# Fitting a nanobody to a DUF2795 protein

The target is a DUF2795 domain-containing protein from Micrococcales.

Target sequence (possibly one domain of the protein): MSTVHGAGGADPEATLAADLAGLRVALAEHPFPTRQDDLIAACIGRGVPARLCCRLSRLTRTREYASMAEVCADIVRVEEEAHALDG

Starting nanobody, numbered sequentially along the chain: QVQLQESGGGLVQAGGSLRLSCTYSGQLYKDGWLGWFRQAPGKERETVATIWVSDGETQYADAVKGRFTISRDNAKDTVYLEMNSLKPEDTAVYYCASLNSDGGRFASANWGQGTQVTVSS

Structure prediction before any mutation:
Amino acid sequence: MSTVHGAGGADPEATLAADLAGLRVALAEHPFPTRQDDLIAACIGRGVPARLCCRLSRLTRTREYASMAEVCADIVRVEEEAHALDG
Amino acid sequence: QVQLQESGGGLVQAGGSLRLSCTYSGQLYKDGWLGWFRQAPGKERETVATIWVSDGETQYADAVKGRFTISRDNAKDTVYLEMNSLKPEDTAVYYCASLNSDGGRFASANWGQGTQVTVSS
């Protein structure tokens, strides 16, 4: 779900949704199956902002992803784990 | 900021060997990552080999497995790519790159200038 909340700072859910959208665009032509290091390399090579590369750097290093949907689901899982520690 | 400089490229005959070096300056953090990439004319840059700062774990592109070895010498702040059994298809500009991350909000991505490797048949 993509929402934007009001003043005082960026909504973490909206920021995550925007980051996922940016990664989908950057990796639209990326071949699958793939691994974390290939994803990071593709993003670095295309000049993707470091924050988006950092989203990828938190994934399991050797996990093989069959699709961008699997990548995005894992990014969400990592973010939800980090968010739960705050709340 | 991590700064990177490659060296060791050149012209070599098929079947030959080269060793590329990438000297880095600046602090590498525990979630850091270094890699070798290559780009042939008219093609996208592709991953060759990567190494993680924290534990030295490595990954290789299928096309180079068994022929190339990435390694790191912490005393010299240098990452190496040992290339054996070279093929004309390995001809490219080779780049060293890093993703330096502290596991939190700090992240930066850096490229070297590239070094040409030409493998003649």

All structures and outcomes here are computed predictions, not laboratory measurements.

## The CDR1 and CDR3 loops

Step 1. Does Trp33Ile + Ser101Asp give the binder better predicted affinity than the starting design has?

Result: Yes, better predicted affinity, and this becomes the working design. In CDR1, Trp33 lies against target Ile40, Ala41 and Ile44, while the smaller isoleucine keeps only Ile40. In CDR3, Ser101 grazes target Cys54, whereas Asp101 rests against it and forms a salt bridge with target Arg58. Binder Leu99 also gains target Ala50. Either mutation could account for the improvement.

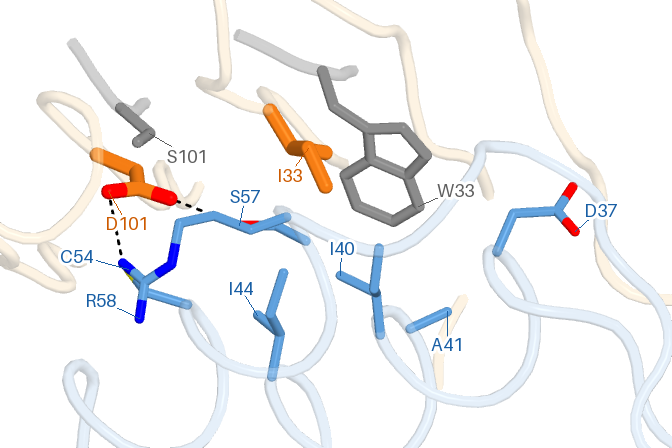
Trp33Ile + Ser101Asp near target Ile40, Cys54 and Arg58, with old side chains gray, new ones orange and target residues blue. Each close-up shows one of several predicted models, with close polar atoms joined by dashes; some don't hold up in repeat predictions, and the text doesn't count them.

Step 2. What happens to predicted binding if we go with Asp31Asn + Leu99Ile + Gly103His?

Result: Predicted binding gets weaker. Beforehand, binder Leu99 nestles among target Ile44, Ala50, Cys53 and Cys54, Gly103 brushes target Arg58, and Asp31 has no lasting partner. The variant cannot be placed reliably. Isoleucine branches nearer the backbone than leucine and may fit that nonpolar patch poorly.

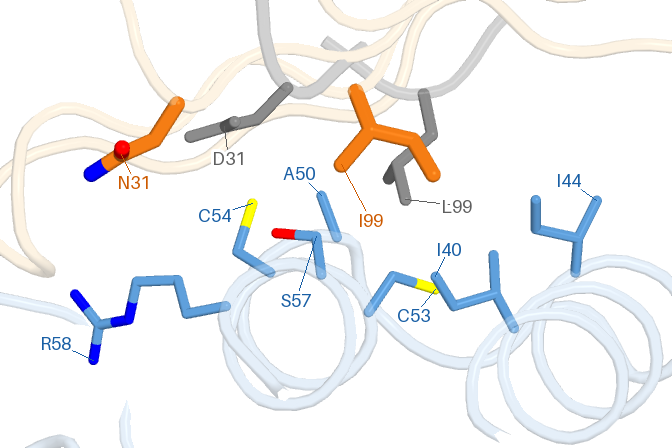
Leu99Ile + Asp31Asn, with target Ile44, Ala50, Cys53 and Cys54.

Step 3. Would Gly32Ile + Ala109Ile be expected to bind any differently from the working design?

Result: Yes, more strongly by prediction, so both mutations stay. Binder Ala109 only skims target Ala50, but Ile109 reaches target Ile44, Ala50 and Cys53, plausibly burying more nonpolar surface. Binder position 32 makes no consistent contact before or after. Elsewhere, binder Asp31 gains a salt bridge to target Arg61, while binder Glu57 switches from that arginine to target Arg35.

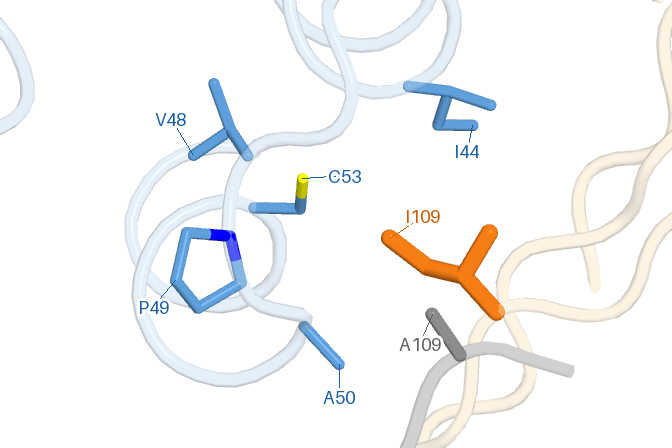
Ala109Ile beside target Ile44, Ala50 and Cys53.

Step 4. Give a verdict on Asp31Leu: tighter, looser, or the same predicted binding?

Result: Tighter as modelled, and the mutation is kept. Binder Asp31 gives up its salt bridge to target Arg61, and leucine finds no regular partner. The binder also loses Glu57's bridge to target Arg35 and Asp101's hydrogen bond to target Ser57, while its Thr47 gains a hydrogen bond to the backbone of target Ala41. These contacts do not readily explain the gain.

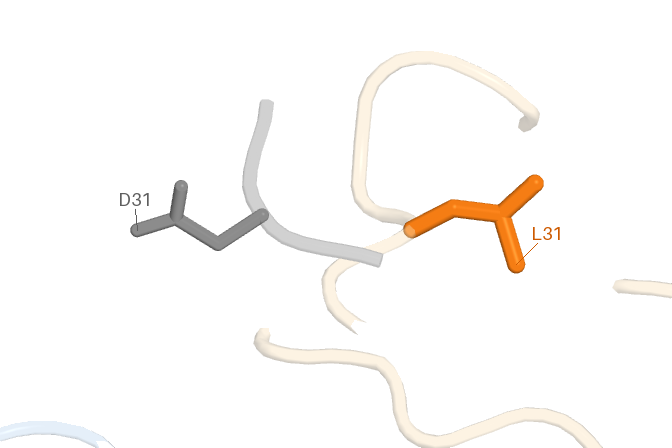
Asp31Leu, with the old binder laid onto the new pose and no target residue near enough to draw.

## CDR2, CDR3 and the target's helical face

Step 5. True or false: Asp55Ser + Ser108Phe + Ile109Glu would cost the binder some predicted binding.

Result: True, predicted binding falls. The pose changes, and Ser55 lacks Asp55's salt bridge to target Arg61. Glu109 abandons the isoleucine's contacts with target Ile44 and Ala50, probably because a charge suits that nonpolar surface poorly. Binder position 108 goes from grazing target Ala50 to lying against target Arg77 and Glu80.

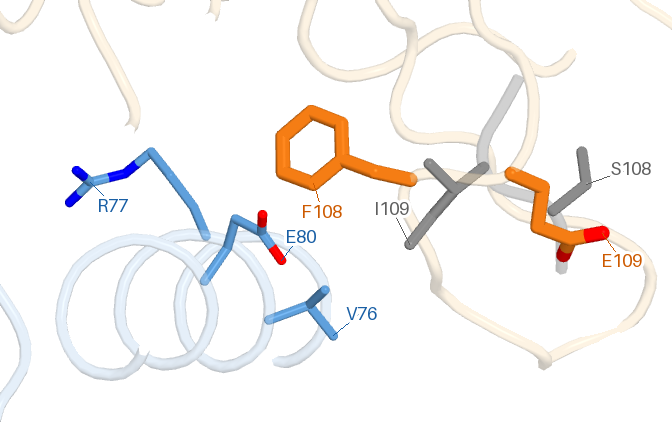
Ser108Phe + Ile109Glu, with target Val76, Arg77 and Glu80 and the old binder laid onto the new pose.

Step 6. Does Asp101Gly + Ala107Lys give better predicted affinity than the working design has?

Result: No, poorer predicted affinity. Glycine loses Asp101's salt bridge to target Arg58 and scarcely reaches target Cys54. Lys107 keeps the alanine's contact with target Ala50 and adds target Arg51 and Cys54, but brings a positive charge near Arg58. Trading attraction for repulsion there may explain the loss.

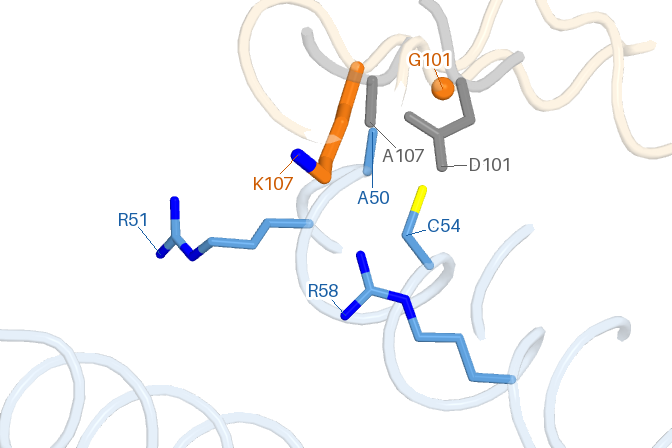
Ala107Lys + Asp101Gly near target Ala50, Arg51, Cys54 and Arg58.

Step 7. What happens to modelled binding with Asp55Ala + Leu99Ile?

Result: Modelled binding gets far weaker. No dependable pose emerges, so the cause must be inferred. Alanine cannot reproduce Asp55's charge pairing with target Arg61, and isoleucine may again disturb Leu99's fit among target Ile44, Ala50, Cys53 and Cys54.

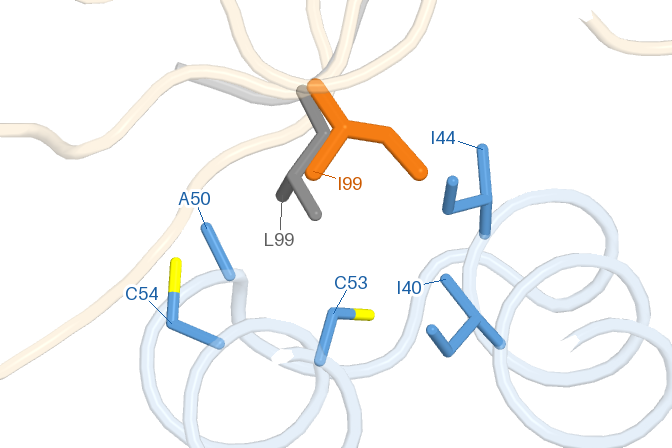
Leu99Ile laid onto the earlier design's pose, with target Ile44, Ala50, Cys53 and Cys54.

Step 8. Would Ile33Tyr + Trp52Gln + Asp55Trp change how strongly the nanobody is predicted to bind?

Result: Yes, it is predicted to bind far more weakly. Tyr33 retains target Ile40 and adds packing and a hydrogen bond with target Asp37. However, Trp52's broad ring covers target Ile40, Ser57 and Arg61, whereas glutamine merely brushes Asp37. Trp55 leans on Arg61 without the aspartate's salt bridge. Binder Glu57 picks up that bridge but nears the similarly charged Asp37. The lost ring and the shifted charges are both plausible causes.

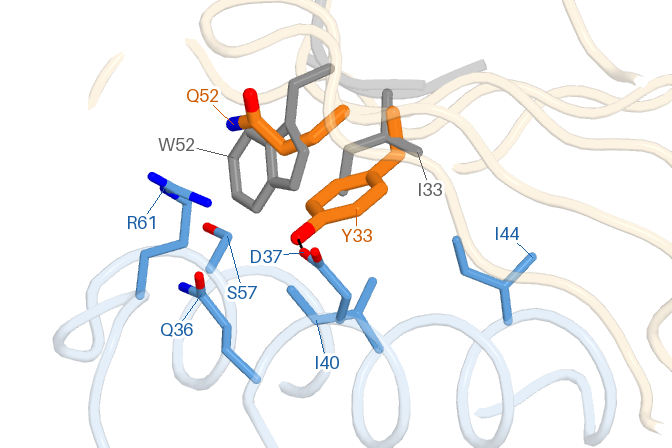
Ile33Tyr + Trp52Gln near target Asp37, Ile40, Ser57 and Arg61.

Step 9. Give a verdict on Gln59Asp + Leu99Ile: tighter, looser, or the same computed binding?

Result: Far looser, as computed. Binder Gln59 ordinarily rests on target Asp37 and hydrogen-bonds to target Asp38, so an aspartate there could be repelled. Leu99's packing around target Ile44 and Cys53 may suffer too, but the variant's placement is too uncertain to confirm either idea.

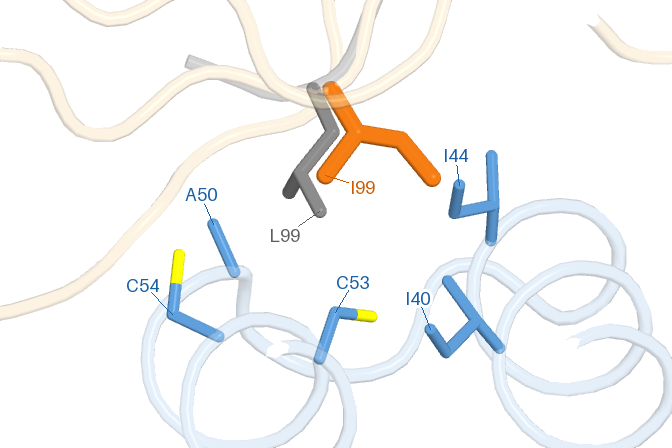
Leu99Ile overlaid on the earlier design's pose, near target Ile40, Ile44 and Cys53.

Step 10. True or false: Asp55Phe + Glu57Ala + Ser108Gly would reduce predicted binding.

Result: True, some predicted binding is lost. Phe55 lies against target Arg61 but cannot pair with its charge as Asp55 does. Binder positions 57 and 108 still only graze target Arg61 and Ala50 respectively, and binder Trp52 adds target Gln36. The missing salt bridge seems the likeliest cause.

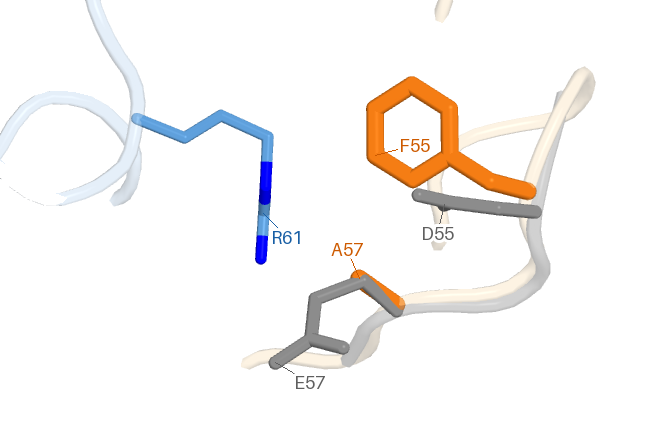
Asp55Phe + Glu57Ala beside target Arg61.

Step 11. Does Glu57Pro + Ile109Phe improve on the working design's predicted affinity?

Result: No, predicted affinity is far poorer. Phe109 keeps the isoleucine's contacts with target Ile44 and Ala50 and adds Cys53, while binder position 57 skims target Arg61 either way. The contacts do not explain the drop. Proline may strain CDR2, or the ring may be too bulky.

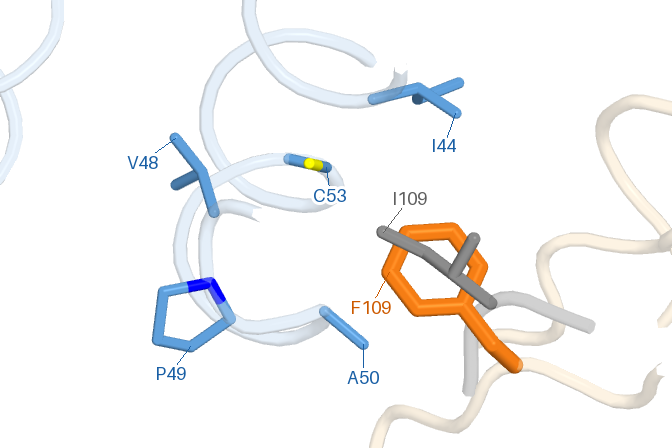
Ile109Phe beside target Ile44, Ala50 and Cys53.

## Target Arg58, Arg61 and the adjoining surface

Step 12. What happens to predicted binding if we go with Leu31Ile + Glu57Ser + Asp101Ser?

Result: The prediction is roughly unchanged, and the working design stays as it is. Ser101 loses the salt bridge to target Arg58 and most contact with target Cys54. Possibly in compensation, binder Ser57 turns a faint contact with target Arg61 into a hydrogen bond, and binder Ile33 and Trp52 gain target Ile44 and Gln36 respectively. Binder position 31 remains unengaged.

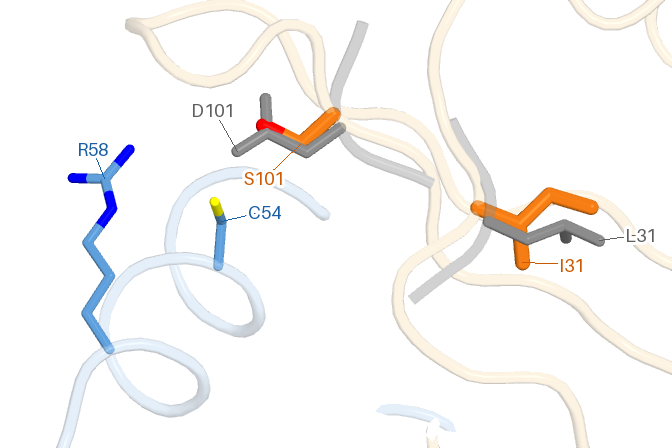
Asp101Ser + Leu31Ile, with target Cys54 and Arg58.

Step 13. Would Ile32Gly + Asp101Ser be expected to bind any differently from the working design?

Result: Yes, far more weakly by prediction. Ser101 again lacks the bridge to target Arg58, and glycine removes the light touch Ile32 now has on target Cys54 and Ser57. Binder Thr47 loses its hydrogen bond to target Ala41, and binder Leu99 loses Cys54. Since step 12 tolerates Asp101Ser, Ile32 may help hold the loops in shape, though that step's other mutations cloud the comparison.

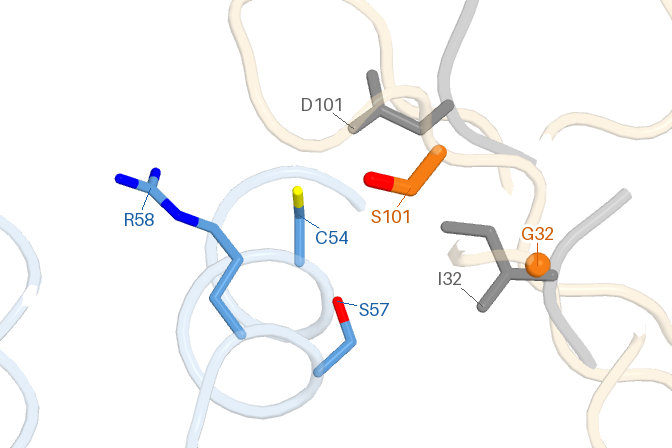
Asp101Ser + Ile32Gly near target Cys54, Ser57 and Arg58.

Step 14. Give a verdict on Leu31Ile + Ser54Asp: tighter, looser, or the same predicted binding?

Result: Tighter as modelled, and both mutations join the working design. Binder Ser54 hardly reaches target Arg61, but Asp54 forms a salt bridge with it, alongside binder Asp55. Neither side chain at binder position 31 holds a target contact, so the added charge pair is the more likely contributor.

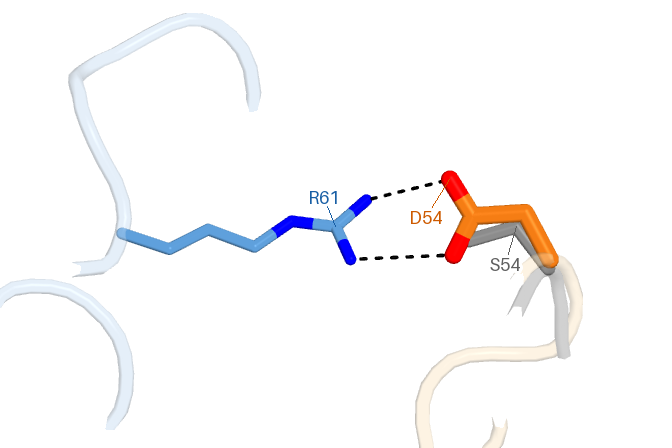
Ser54Asp beside target Arg61.

Step 15. True or false: Glu57Ser + Gly103Ser + Gly104Arg would cost the binder some predicted binding.

Result: False; it gains predicted binding, and all three are carried forward. Binder Ser57 brushes target Arg61 where the glutamate has no stable contact, and binder position 103 stays unengaged. Gly104 only grazes target Arg58, whereas Arg104 lies against it despite their like charges. Arginines can stack their flat ends, so packing may outweigh repulsion, but the contacts leave the cause unsettled.

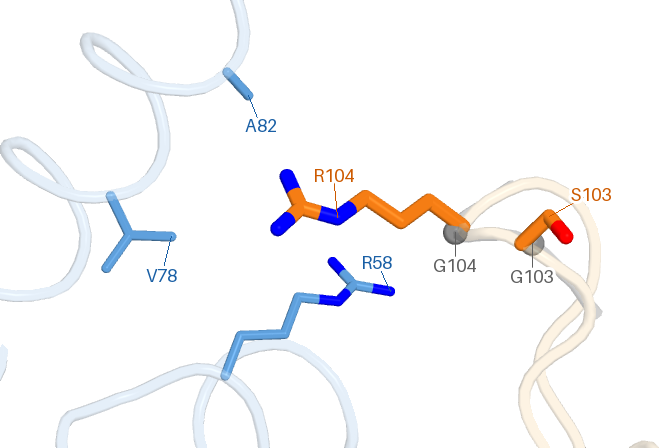
Gly104Arg + Gly103Ser, with target Arg58, Val78 and Ala82.

Step 16. Does Leu99Trp + Ala107Gly give better predicted affinity than the working design has?

Result: No, far poorer predicted affinity, with no trustworthy pose. Tryptophan is probably too large for Leu99's place among target Ile44, Ala50, Cys53 and Cys54. Glycine also removes the methyl group of Ala107, which sits against target Ala50 and Cys54.

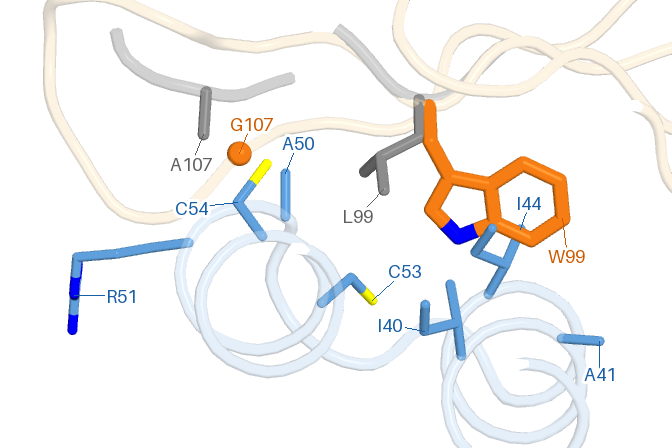
Leu99Trp + Ala107Gly laid onto the earlier design's pose, with target Ile44, Ala50, Cys53 and Cys54.

## The whole interface

The best design overall comes from step 15 and is predicted to bind far better than the start. It carries Asp31Ile + Gly32Ile + Trp33Ile + Ser54Asp + Glu57Ser + Ser101Asp + Gly103Ser + Gly104Arg + Ala109Ile.

Its sequence: QVQLQESGGGLVQAGGSLRLSCTYSGQLYKIIILGWFRQAPGKERETVATIWVDDGSTQYADAVKGRFTISRDNAKDTVYLEMNSLKPEDTAVYYCASLNDDSRRFASINWGQGTQVTVSS

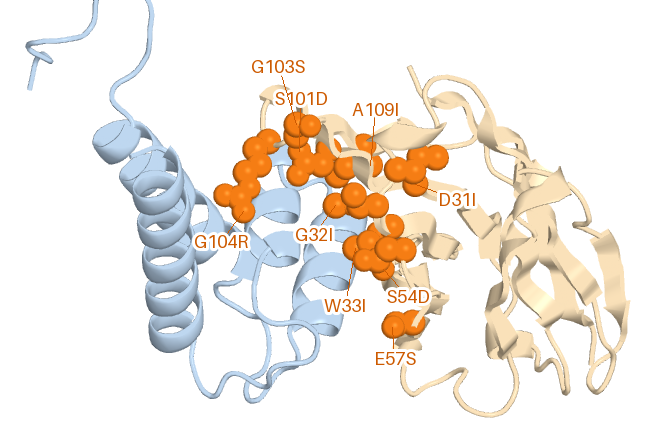
The final complex, with the target pale blue, the binder pale orange and side chains that differ from the start as orange spheres.

Because most mutations come in groups, each position's needs are inferred. Over target Ile40, Ile44, Ala50, Cys53 and Cys54, the predictions favor aliphatic binder side chains: Leu99 at the center, flanked by Ile33, Ile109 and the small Ala107. Framework Phe37 and Trp111 add packing on target Ile44, and binder Ile32 may give indirect support.

Around this patch, they favor the binder's aromatic Trp52 and acidic Asp54 and Asp55 at target Arg61, and its neutral, polar Gln59 beside target Asp37 and Asp38. Binder Asp101 suits target Arg58, though serine can substitute in one combination, and binder Arg104 is accommodated alongside.

The predictions disfavor every tested combination that replaces binder Leu99, even with isoleucine, or removes Asp55's charge. On thinner evidence, they also argue against glycine at binder position 32, glutamine at 52, proline at 57, aspartate at 59, lysine or glycine at 107, and glutamate or phenylalanine at 109.